Designing an antibody Fv against a Campylobacter formyl transferase domain-containing protein

The target is a formyl transferase domain-containing protein from Campylobacter, possibly a single domain of it: MALPNKGYLDLTWDKEKISRFLRAMDCGALSGVPKARLKILGEEKEILFYEINELDLILNLSDNTILKITKE

The starting Fv, with VH and VL each numbered sequentially: VH: EVQLVQSGAEVKKPGESLKISCKGSGYTFTNYFIGWVRQMPGKGLEWMGIIDPARSETRYSPSFQGQVTISADKSISTAYLQWSSLKASDTAMYYCARRKLTGIEFDFWGQGTLVTVSS VL: DIVMTQSPDSLAVSLGERATINCKSSQSLYLGPGIVDNLAWYQQKPGQPPKLLIYWVSDRYSGVPDRFSGSGSGTDFTLTISSLQAEDVAVYYCQQQLRSPYTFGQGTKVEIK

Predicted structure:
Amino acid sequence: MALPNKGYLDLTWDKEKISRFLRAMDCGALSGVPKARLKILGEEKEILFYEINELDLILNLSDNTILKITKE
Amino acid sequence: EVQLVQSGAEVKKPGESLKISCKGSGYTFTNYFIGWVRQMPGKGLEWMGIIDPARSETRYSPSFQGQVTISADKSISTAYLQWSSLKASDTAMYYCARRKLTGIEFDFWGQGTLVTVSS
Amino acid sequence: DIVMTQSPDSLAVSLGERATINCKSSQSLYLGPGIVDNLAWYQQKPGQPPKLLIYWVSDRYSGVPDRFSGSGSGTDFTLTISSLQAEDVAVYYCQQQLRSPYTFGQGTKVEIK
């Protein structure tokens, strides 16, 4: 199965596209599908948890870094 | 109401072991990380580490890696901080605090546990 | 480690006057447009645990009076108390959570002049 954008979230996307990507990658623990990933400051990190809100979305990463994204 | 209740003050000697506790109530314990913060007498706050109780996954500040063990028992909504061999420099106030899985805010804090290590 | 440096170390302000506390990070907390900086502010009164005031730079926590406000970006952040009240006498800490260890500033003590 081909993963959207090879399983990588692109932080340059708008909030709607990021939200669609996160939902598409959310396949449950037993699926065998790799967790979504992103790259920050040259380091690759997994997205462990996310929260999609009306005005923002919030990501919890494998190193426990939290991102709050407020793009339109 | 949300509460984090810590175990009582401890007076110990160097070389002794110690395990202090932080019991959460009034919320779903596994929906929050528990962080531990040290405050040495007259000093500021130091982040020690954090645990995801649902996954038993722990992250430590490098300064505390190998110096303490952070653990949790989700069946009784309790997080722990423990030392295998206390030092006089471990004398401090220790706080637990909760943080959402998807937030940066430590919104509720325990009352603190004073640990005194002296001969 | 990202070092958080607060200024001043202590501050004496008359009741009803503005108190301004600065927090500077040794590395930029900015990751890009539309990504909020990972900065929070805490208040600690003597003999009490810290209390959350501000998170995500400028978001007031529930129940925090609107005289408290946060601002800044990148390396420079500010906590402002627009009209100091007697109950605001405390030590204030900034904290970053961009990169472990999630360091606090050294604290700023606010007193009544």

All structures here are computed, and the effect of each swap is inferred from those predictions rather than measured.

1. The variant swaps F to W at position 33 of VH, and scoring it suggests unchanged binding to the target. This CDR-H1 residue goes from grazing target N60 and N64 to resting against N64. The larger ring brings no evident advantage, and the starting design remains the incumbent.

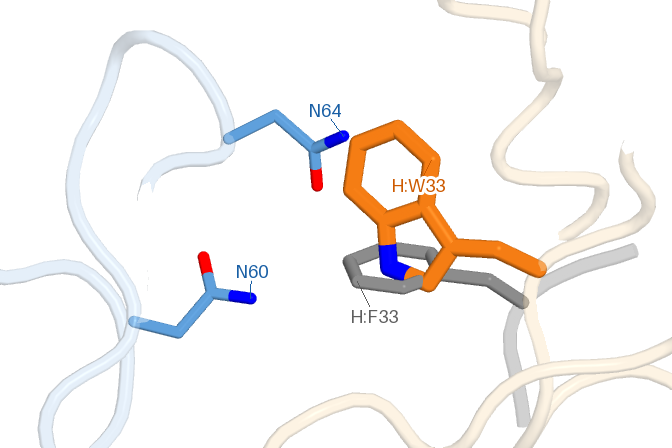
F to W at VH position 33 beside target N60 and N64, with the old side chain gray, the new one orange and target residues blue. Throughout, dashed lines are the polar contacts of just the one model drawn; only those that persist from model to model count as bonds in the text.

2. For the variant with G to Y at position 34 of VL, predicted affinity improves. Glycine, in CDR-L1, offers only a backbone-to-backbone hydrogen bond with target T70. Tyrosine keeps it, adds another hydrogen bond to T70, and lays its ring against target W13, D14 and E72. Covering this loop surface apparently outweighs some lost CDR-H3 packing on target I66 and E51. This variant becomes the incumbent.

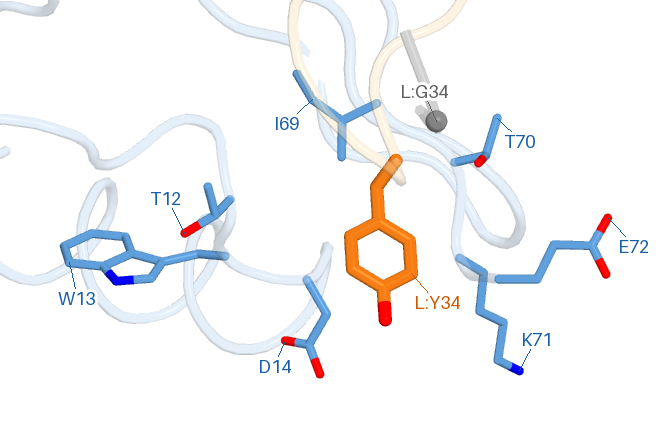
G to Y at VL position 34, with target W13, D14, T70 and E72.

3. With D to S at position 52 and R to K at position 99 of VH, plus Y to G at position 34 of VL, modelled binding probably deteriorates. Glycine retains both hydrogen bonds to target T70 but gives up the ring's packing. VH K99 loses the arginine's hydrogen bond to the backbone of target N64, while VH position 52 has no steady contact either way. Either loss could matter, and the incumbent stays.

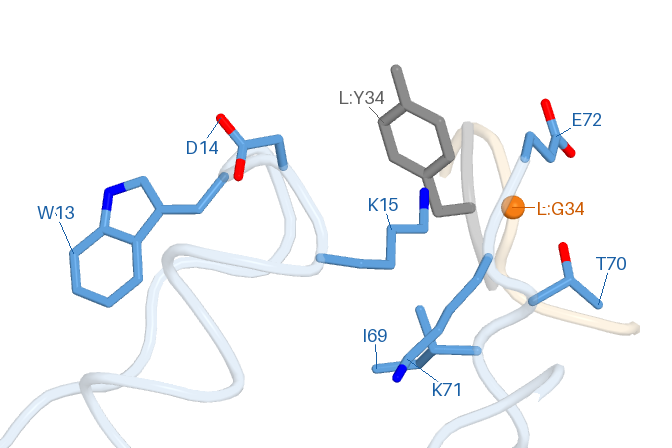
Y to G at VL position 34, near target W13, D14, T70 and E72.

4. I'd call L to F at position 101 of VH, with Y to I at position 34 of VL, a predicted loser for binding. VH F101 adds packing on target F49, and its CDR-H3 neighbours gain contacts with target E51. VL I34, however, leans on target I69 instead of W13, D14 and E72, and VL L31 leaves target L67. The CDR-H3 gains seem not to cover these losses, so neither swap is kept.

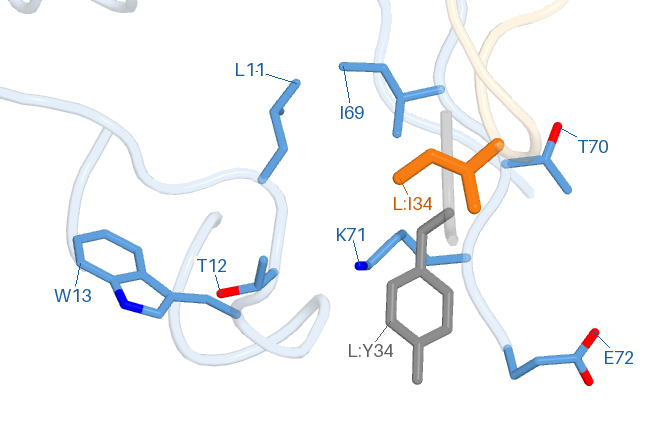
Y to I at VL position 34, with target W13, I69, T70 and E72.

5. As far as predicted binding goes, R to K at position 59 and G to V at position 103 of VH, with W to E at position 56 of VL, are strongly detrimental. In CDR-L2, W56 spans target I66, L67 and K68. Glutamate reaches only K68, forming a salt bridge while VL D59 loses its own, so one ion pair replaces another and hydrophobic cover disappears. VH K59 also loses the arginine's hydrogen bond to the backbone of target S62, and VH position 103 still only brushes I66. The blame cannot be apportioned, and the incumbent stands.

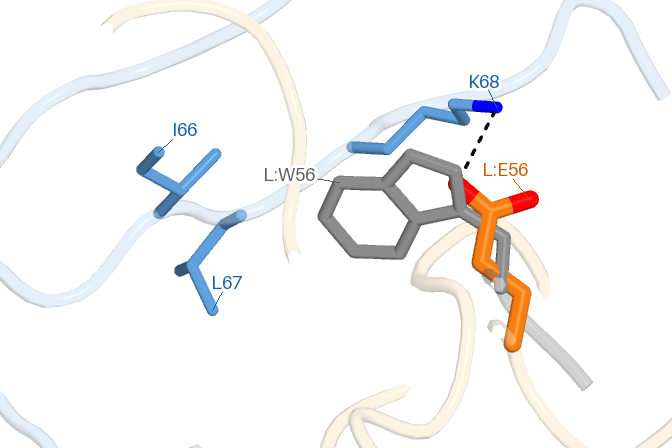
W to E at VL position 56, against target I66, L67 and K68.

6. The variant has F to W at position 33 of VH, with L to W at position 31 and D to S at position 59 of VL. Scoring suggests much poorer binding. VL W31 extends leucine's contacts with target I40 and L67 to L41 and T65, but VL Y34 comes away from target W13 and D14, perhaps because the bulk shifts CDR-L1. VL S59 forfeits the salt bridge with target K68. The VH swap was neutral alone earlier, so suspicion falls on the VL pair. Nothing is kept.

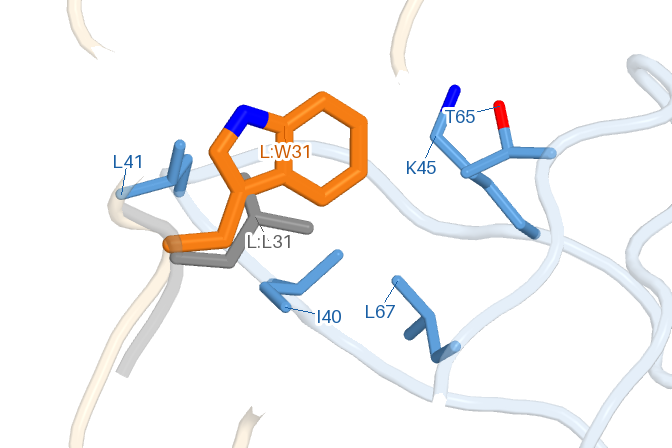
L to W at VL position 31, with the old binder laid onto the new pose, near target I40, L41, T65 and L67.

7. For F to Y at position 33 of VH, with I to L at position 35 and L to P at position 98 of VL, computed affinity declines. Each new residue gains something: VH Y33 hydrogen bonds to target N60 and N64, VL L35 adds target L11 and L67 to I69, and the VL P98 backbone bonds to target T65. Yet VL L31 loses target I40 and L67, and VL Y34 loses W13. Local gains may be costing the neighbours their fit. The incumbent stays.

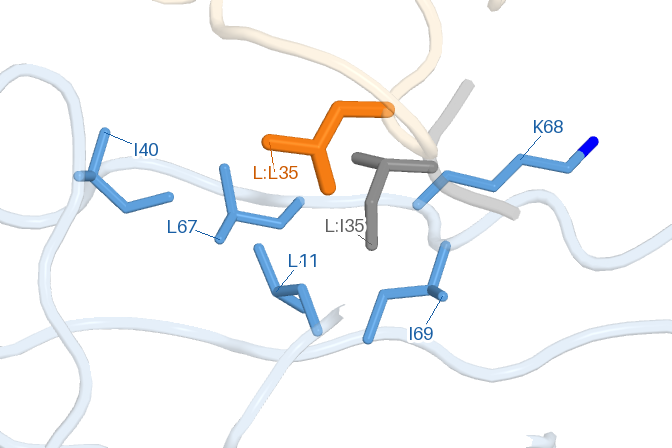
I to L at VL position 35, among target L11, L67 and I69.

8. With R to K at position 99 and L to R at position 101 of VH, plus Y to G at position 34 of VL, binding probably deteriorates in the model. VH R101 preserves the backbone hydrogen bond to target N60. As in variant 3, VH K99 drops the bond to target N64 and VL G34 leaves the W13 patch uncovered. Those shared losses are the likely cause, and the variant is set aside.

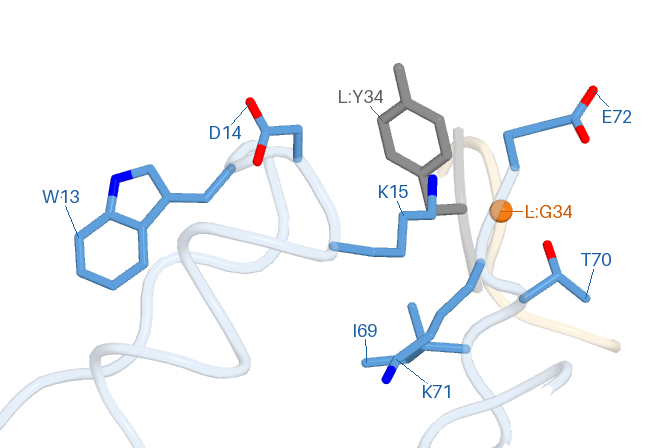
Y to G at VL position 34, facing target W13, D14, T70 and E72.

9. I'd call I to L at position 104 of VH a loser for predicted binding. Isoleucine only skims target I66, and leucine makes no steady contact. So small a change hardly explains the result, though branching near the backbone may help shape CDR-H3. Isoleucine stays.

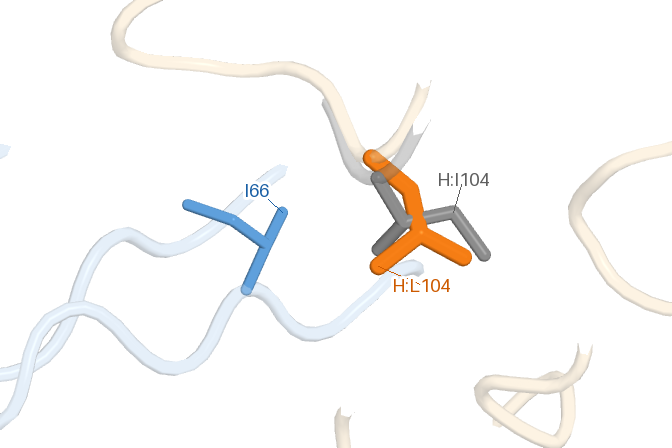
I to L at VH position 104, near target I66.

10. For expected binding, L to F at position 31 and P to R at position 33 of VL are strongly detrimental. F31 adds target L41 to I40 and L67, while R33 loses proline's light touch on target L11 and T12. VL Y34 again leaves target W13 and D14. Both aromatics tried at position 31 accompany this loss, which suggests crowding, although removing a rigid proline could also disturb the loop. The incumbent holds.

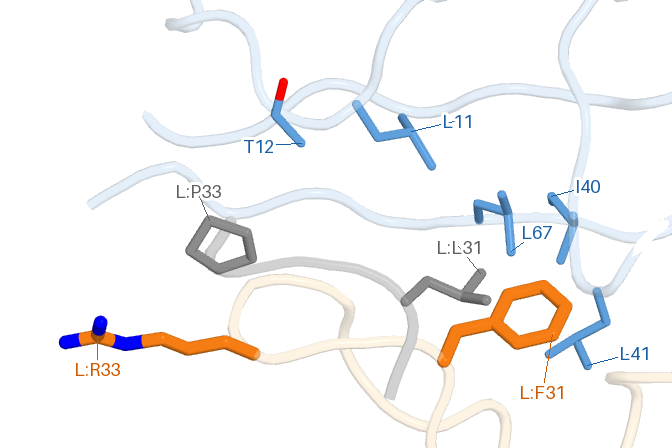
L to F at position 31 and P to R at position 33 of VL, with target L11, T12, I40, L41 and L67.

11. Scoring I to V at position 35 and R to S at position 99 of VL suggests better binding. The smaller V35 settles on target L11 instead of I69. In CDR-L3, S99 gives up a salt bridge with target E43 and most of the contact with L41, so that ion pair appears dispensable. The contacts do not explain the gain or show which swap earns it. Both enter the new incumbent.

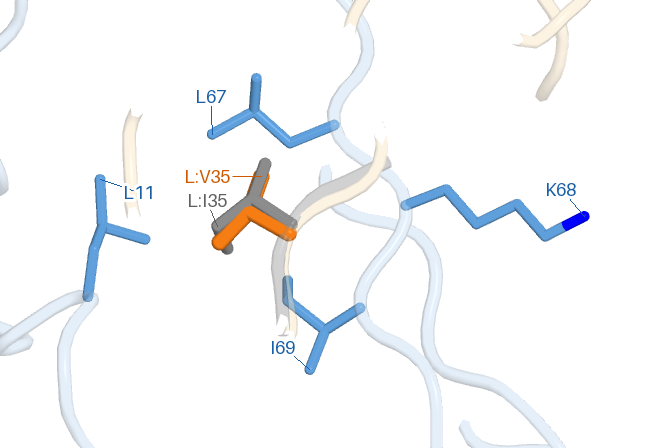
I to V at VL position 35, with target L11, L67 and I69.

12. For the variant with D to L at position 52, A to L at position 54 and L to I at position 101 of VH, predicted affinity holds steady. Neither CDR-H2 position engages the target before or after. I101 keeps the backbone hydrogen bond to target N60 and adds packing on F49, without net benefit. The incumbent is retained.

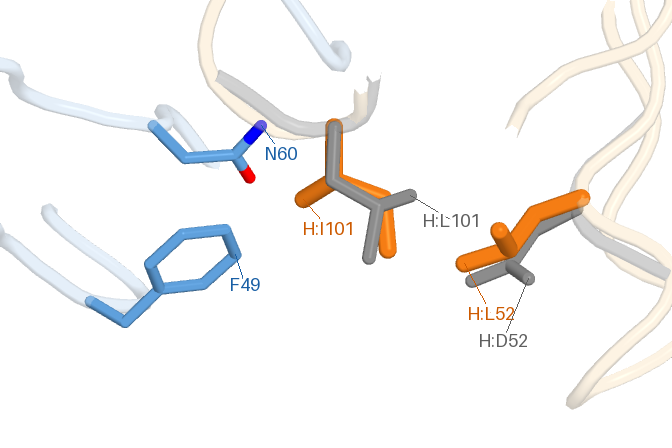
L to I at position 101 and D to L at position 52 of VH, with target F49 and N60.

13. With E to T at position 57 of VH, modelled binding probably persists unchanged. Both side chains merely graze target N64, so the charge seems to matter little at this edge of the interface. The swap is not carried forward.

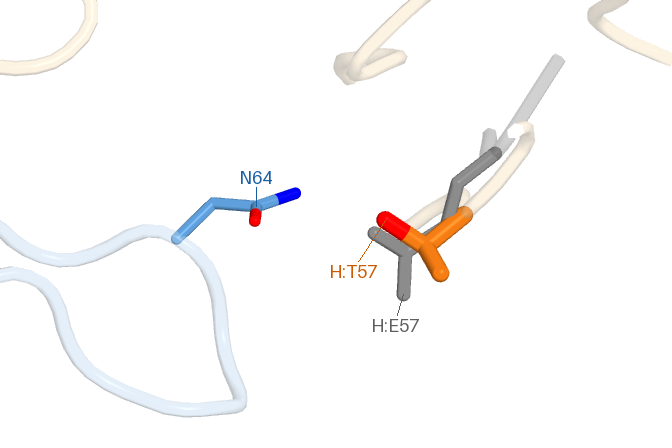
E to T at VH position 57, beside target N64.

14. I'd call R to Y at position 55 and T to V at position 102 of VH, with N to M at position 38 of VL, a heavy predicted loser. The variant cannot be placed reliably on the target, so its contacts are unknown. In the incumbent, VH R55 brushes target N64, VH T102 rests on I58, and VL N38 hydrogen bonds to the backbone of I66. Methionine cannot reproduce that side-chain bond, making it a plausible but unproven culprit. All three swaps are dropped.

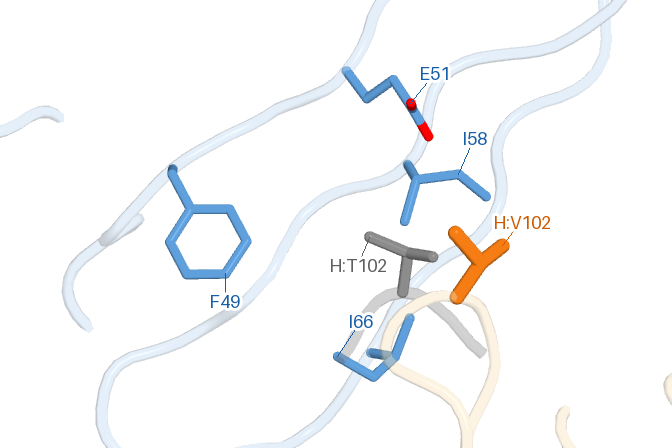
T to V at VH position 102, with the variant laid onto the earlier design's pose, near target F49, E51, I58 and I66.

15. As far as computed binding goes, W to Q at position 56 of VL is detrimental. Glutamine still lies against target K68 but loses I66 and L67, and new packing by VH I104 and VL V35 does not compensate. This lone swap supports the reading of variant 5: the strand seems to need a broad, nonpolar ring over it. Tryptophan stays.

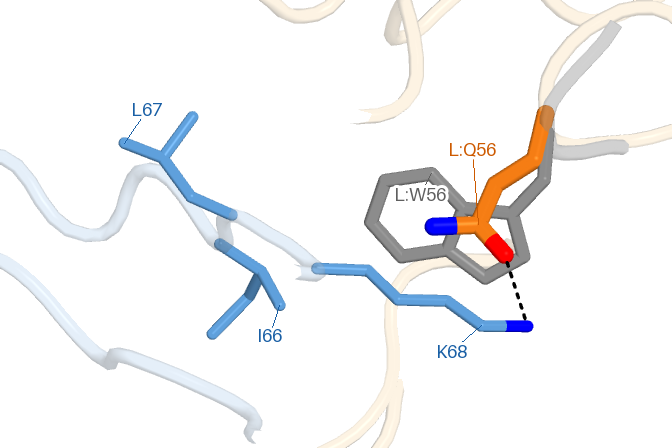
W to Q at VL position 56, against target I66, L67 and K68.

16. Scoring F to P at position 33 and G to R at position 103 of VH, with Y to I at position 34 of VL, suggests much poorer binding. VH P33 loses target N64, VH R103 only grazes I66, and VH R59 loses its bond to target S62. VL I34 reaches target D14, K15 and I69 but misses W13 and E72. Proline and the replaced glycine may also strain their loops, so no single cause stands out. The incumbent remains.

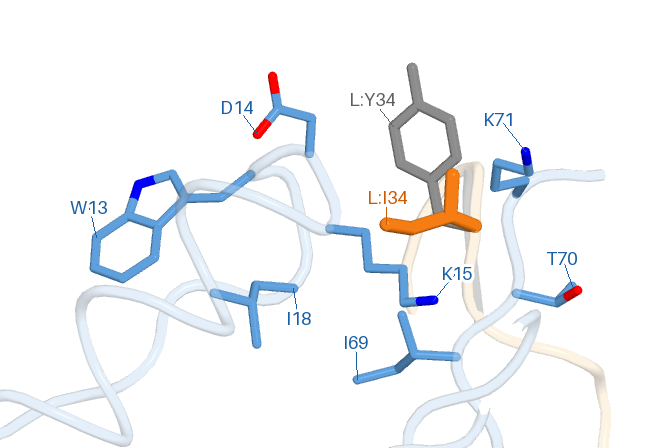
Y to I at VL position 34, among target W13, D14, K15, I69 and T70.

17. For A to L at position 54 and L to I at position 101 of VH, with P to G at position 101 of VL, predicted affinity improves. VH I101 keeps the backbone bond to target N60, and the other two positions make no steady contact, so contacts offer no explanation. Variant 12 shares both VH swaps and is neutral. Either the VL glycine helps, perhaps by relaxing CDR-L3, or leucine at VH position 52 masked a gain there. All three swaps join the incumbent.

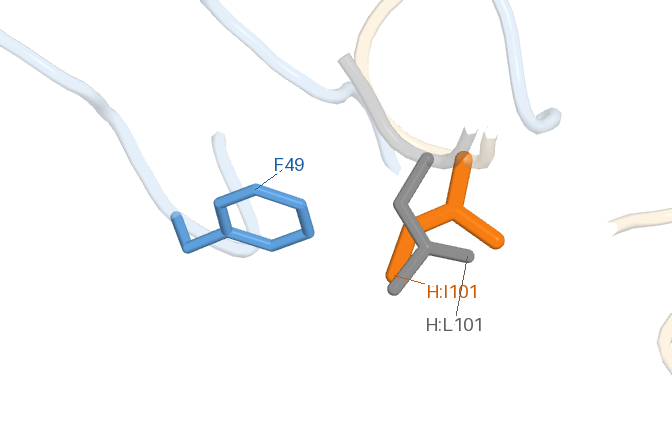
L to I at VH position 101, near target F49.

18. With F to L at position 33 of VH and Y to G at position 34 of VL, modelled binding probably deteriorates. VH L33 still packs against target N64. VL G34 holds both bonds to target T70 but abandons W13, D14 and E72, and VL W56 loses target L67. Given variant 2, the missing ring is the likelier cause. Neither swap is kept.

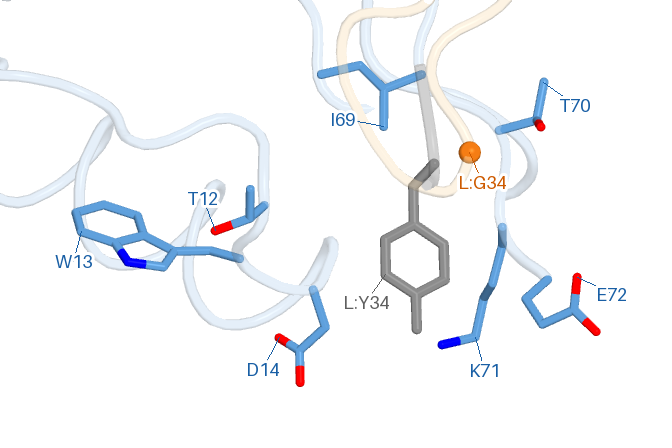
Y to G at VL position 34, with target W13, D14, T70 and E72.

The best design is variant 17, with a confidently modelled interface and far better predicted binding than the start. It carries VH L54 and I101, and VL Y34, V35, S99 and G101: VH: EVQLVQSGAEVKKPGESLKISCKGSGYTFTNYFIGWVRQMPGKGLEWMGIIDPLRSETRYSPSFQGQVTISADKSISTAYLQWSSLKASDTAMYYCARRKITGIEFDFWGQGTLVTVSS VL: DIVMTQSPDSLAVSLGERATINCKSSQSLYLGPYVVDNLAWYQQKPGQPPKLLIYWVSDRYSGVPDRFSGSGSGTDFTLTISSLQAEDVAVYYCQQQLSSGYTFGQGTKVEIK

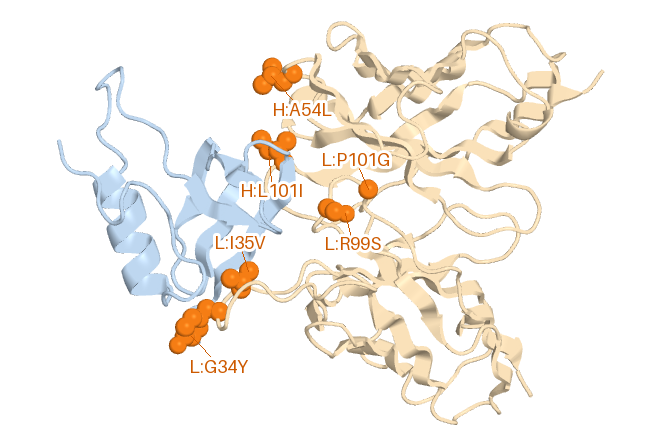
The final complex, with the target pale blue, the binder pale orange and side chains that differ from the start as orange spheres.

The predictions favor a binder that grips target residues I66 to T70 mainly through VL. V36 and Y34 pair with the backbone of target K68 and T70, and N38 bonds to the backbone of I66. The best-supported side chains are two aromatics: VL Y34 over target W13, D14 and E72, and VL W56 across target I66, L67 and K68, with VL D59 supplying a salt bridge to K68. Moderate aliphatic residues seem to suit target L11, I40 and L67, as VL L31 and V35 illustrate.

On VH, the predictions favor keeping R59 and R99, which bond to the backbone of target S62 and N64, and I104, despite its faint contact. VH I101 bonds to target N60 through its backbone, and T102 rests on target F49. VH position 33 tolerates tryptophan and position 57 threonine.

The models argue against removing the ring at VL position 34 or putting a polar residue at VL position 56. Less certainly, since these swaps never come alone, they disfavor aromatics at VL position 31 and the loss of VL P33, N38 or D59. Extra contacts at one position are no reliable gain when CDR-L1 loses its fit nearby.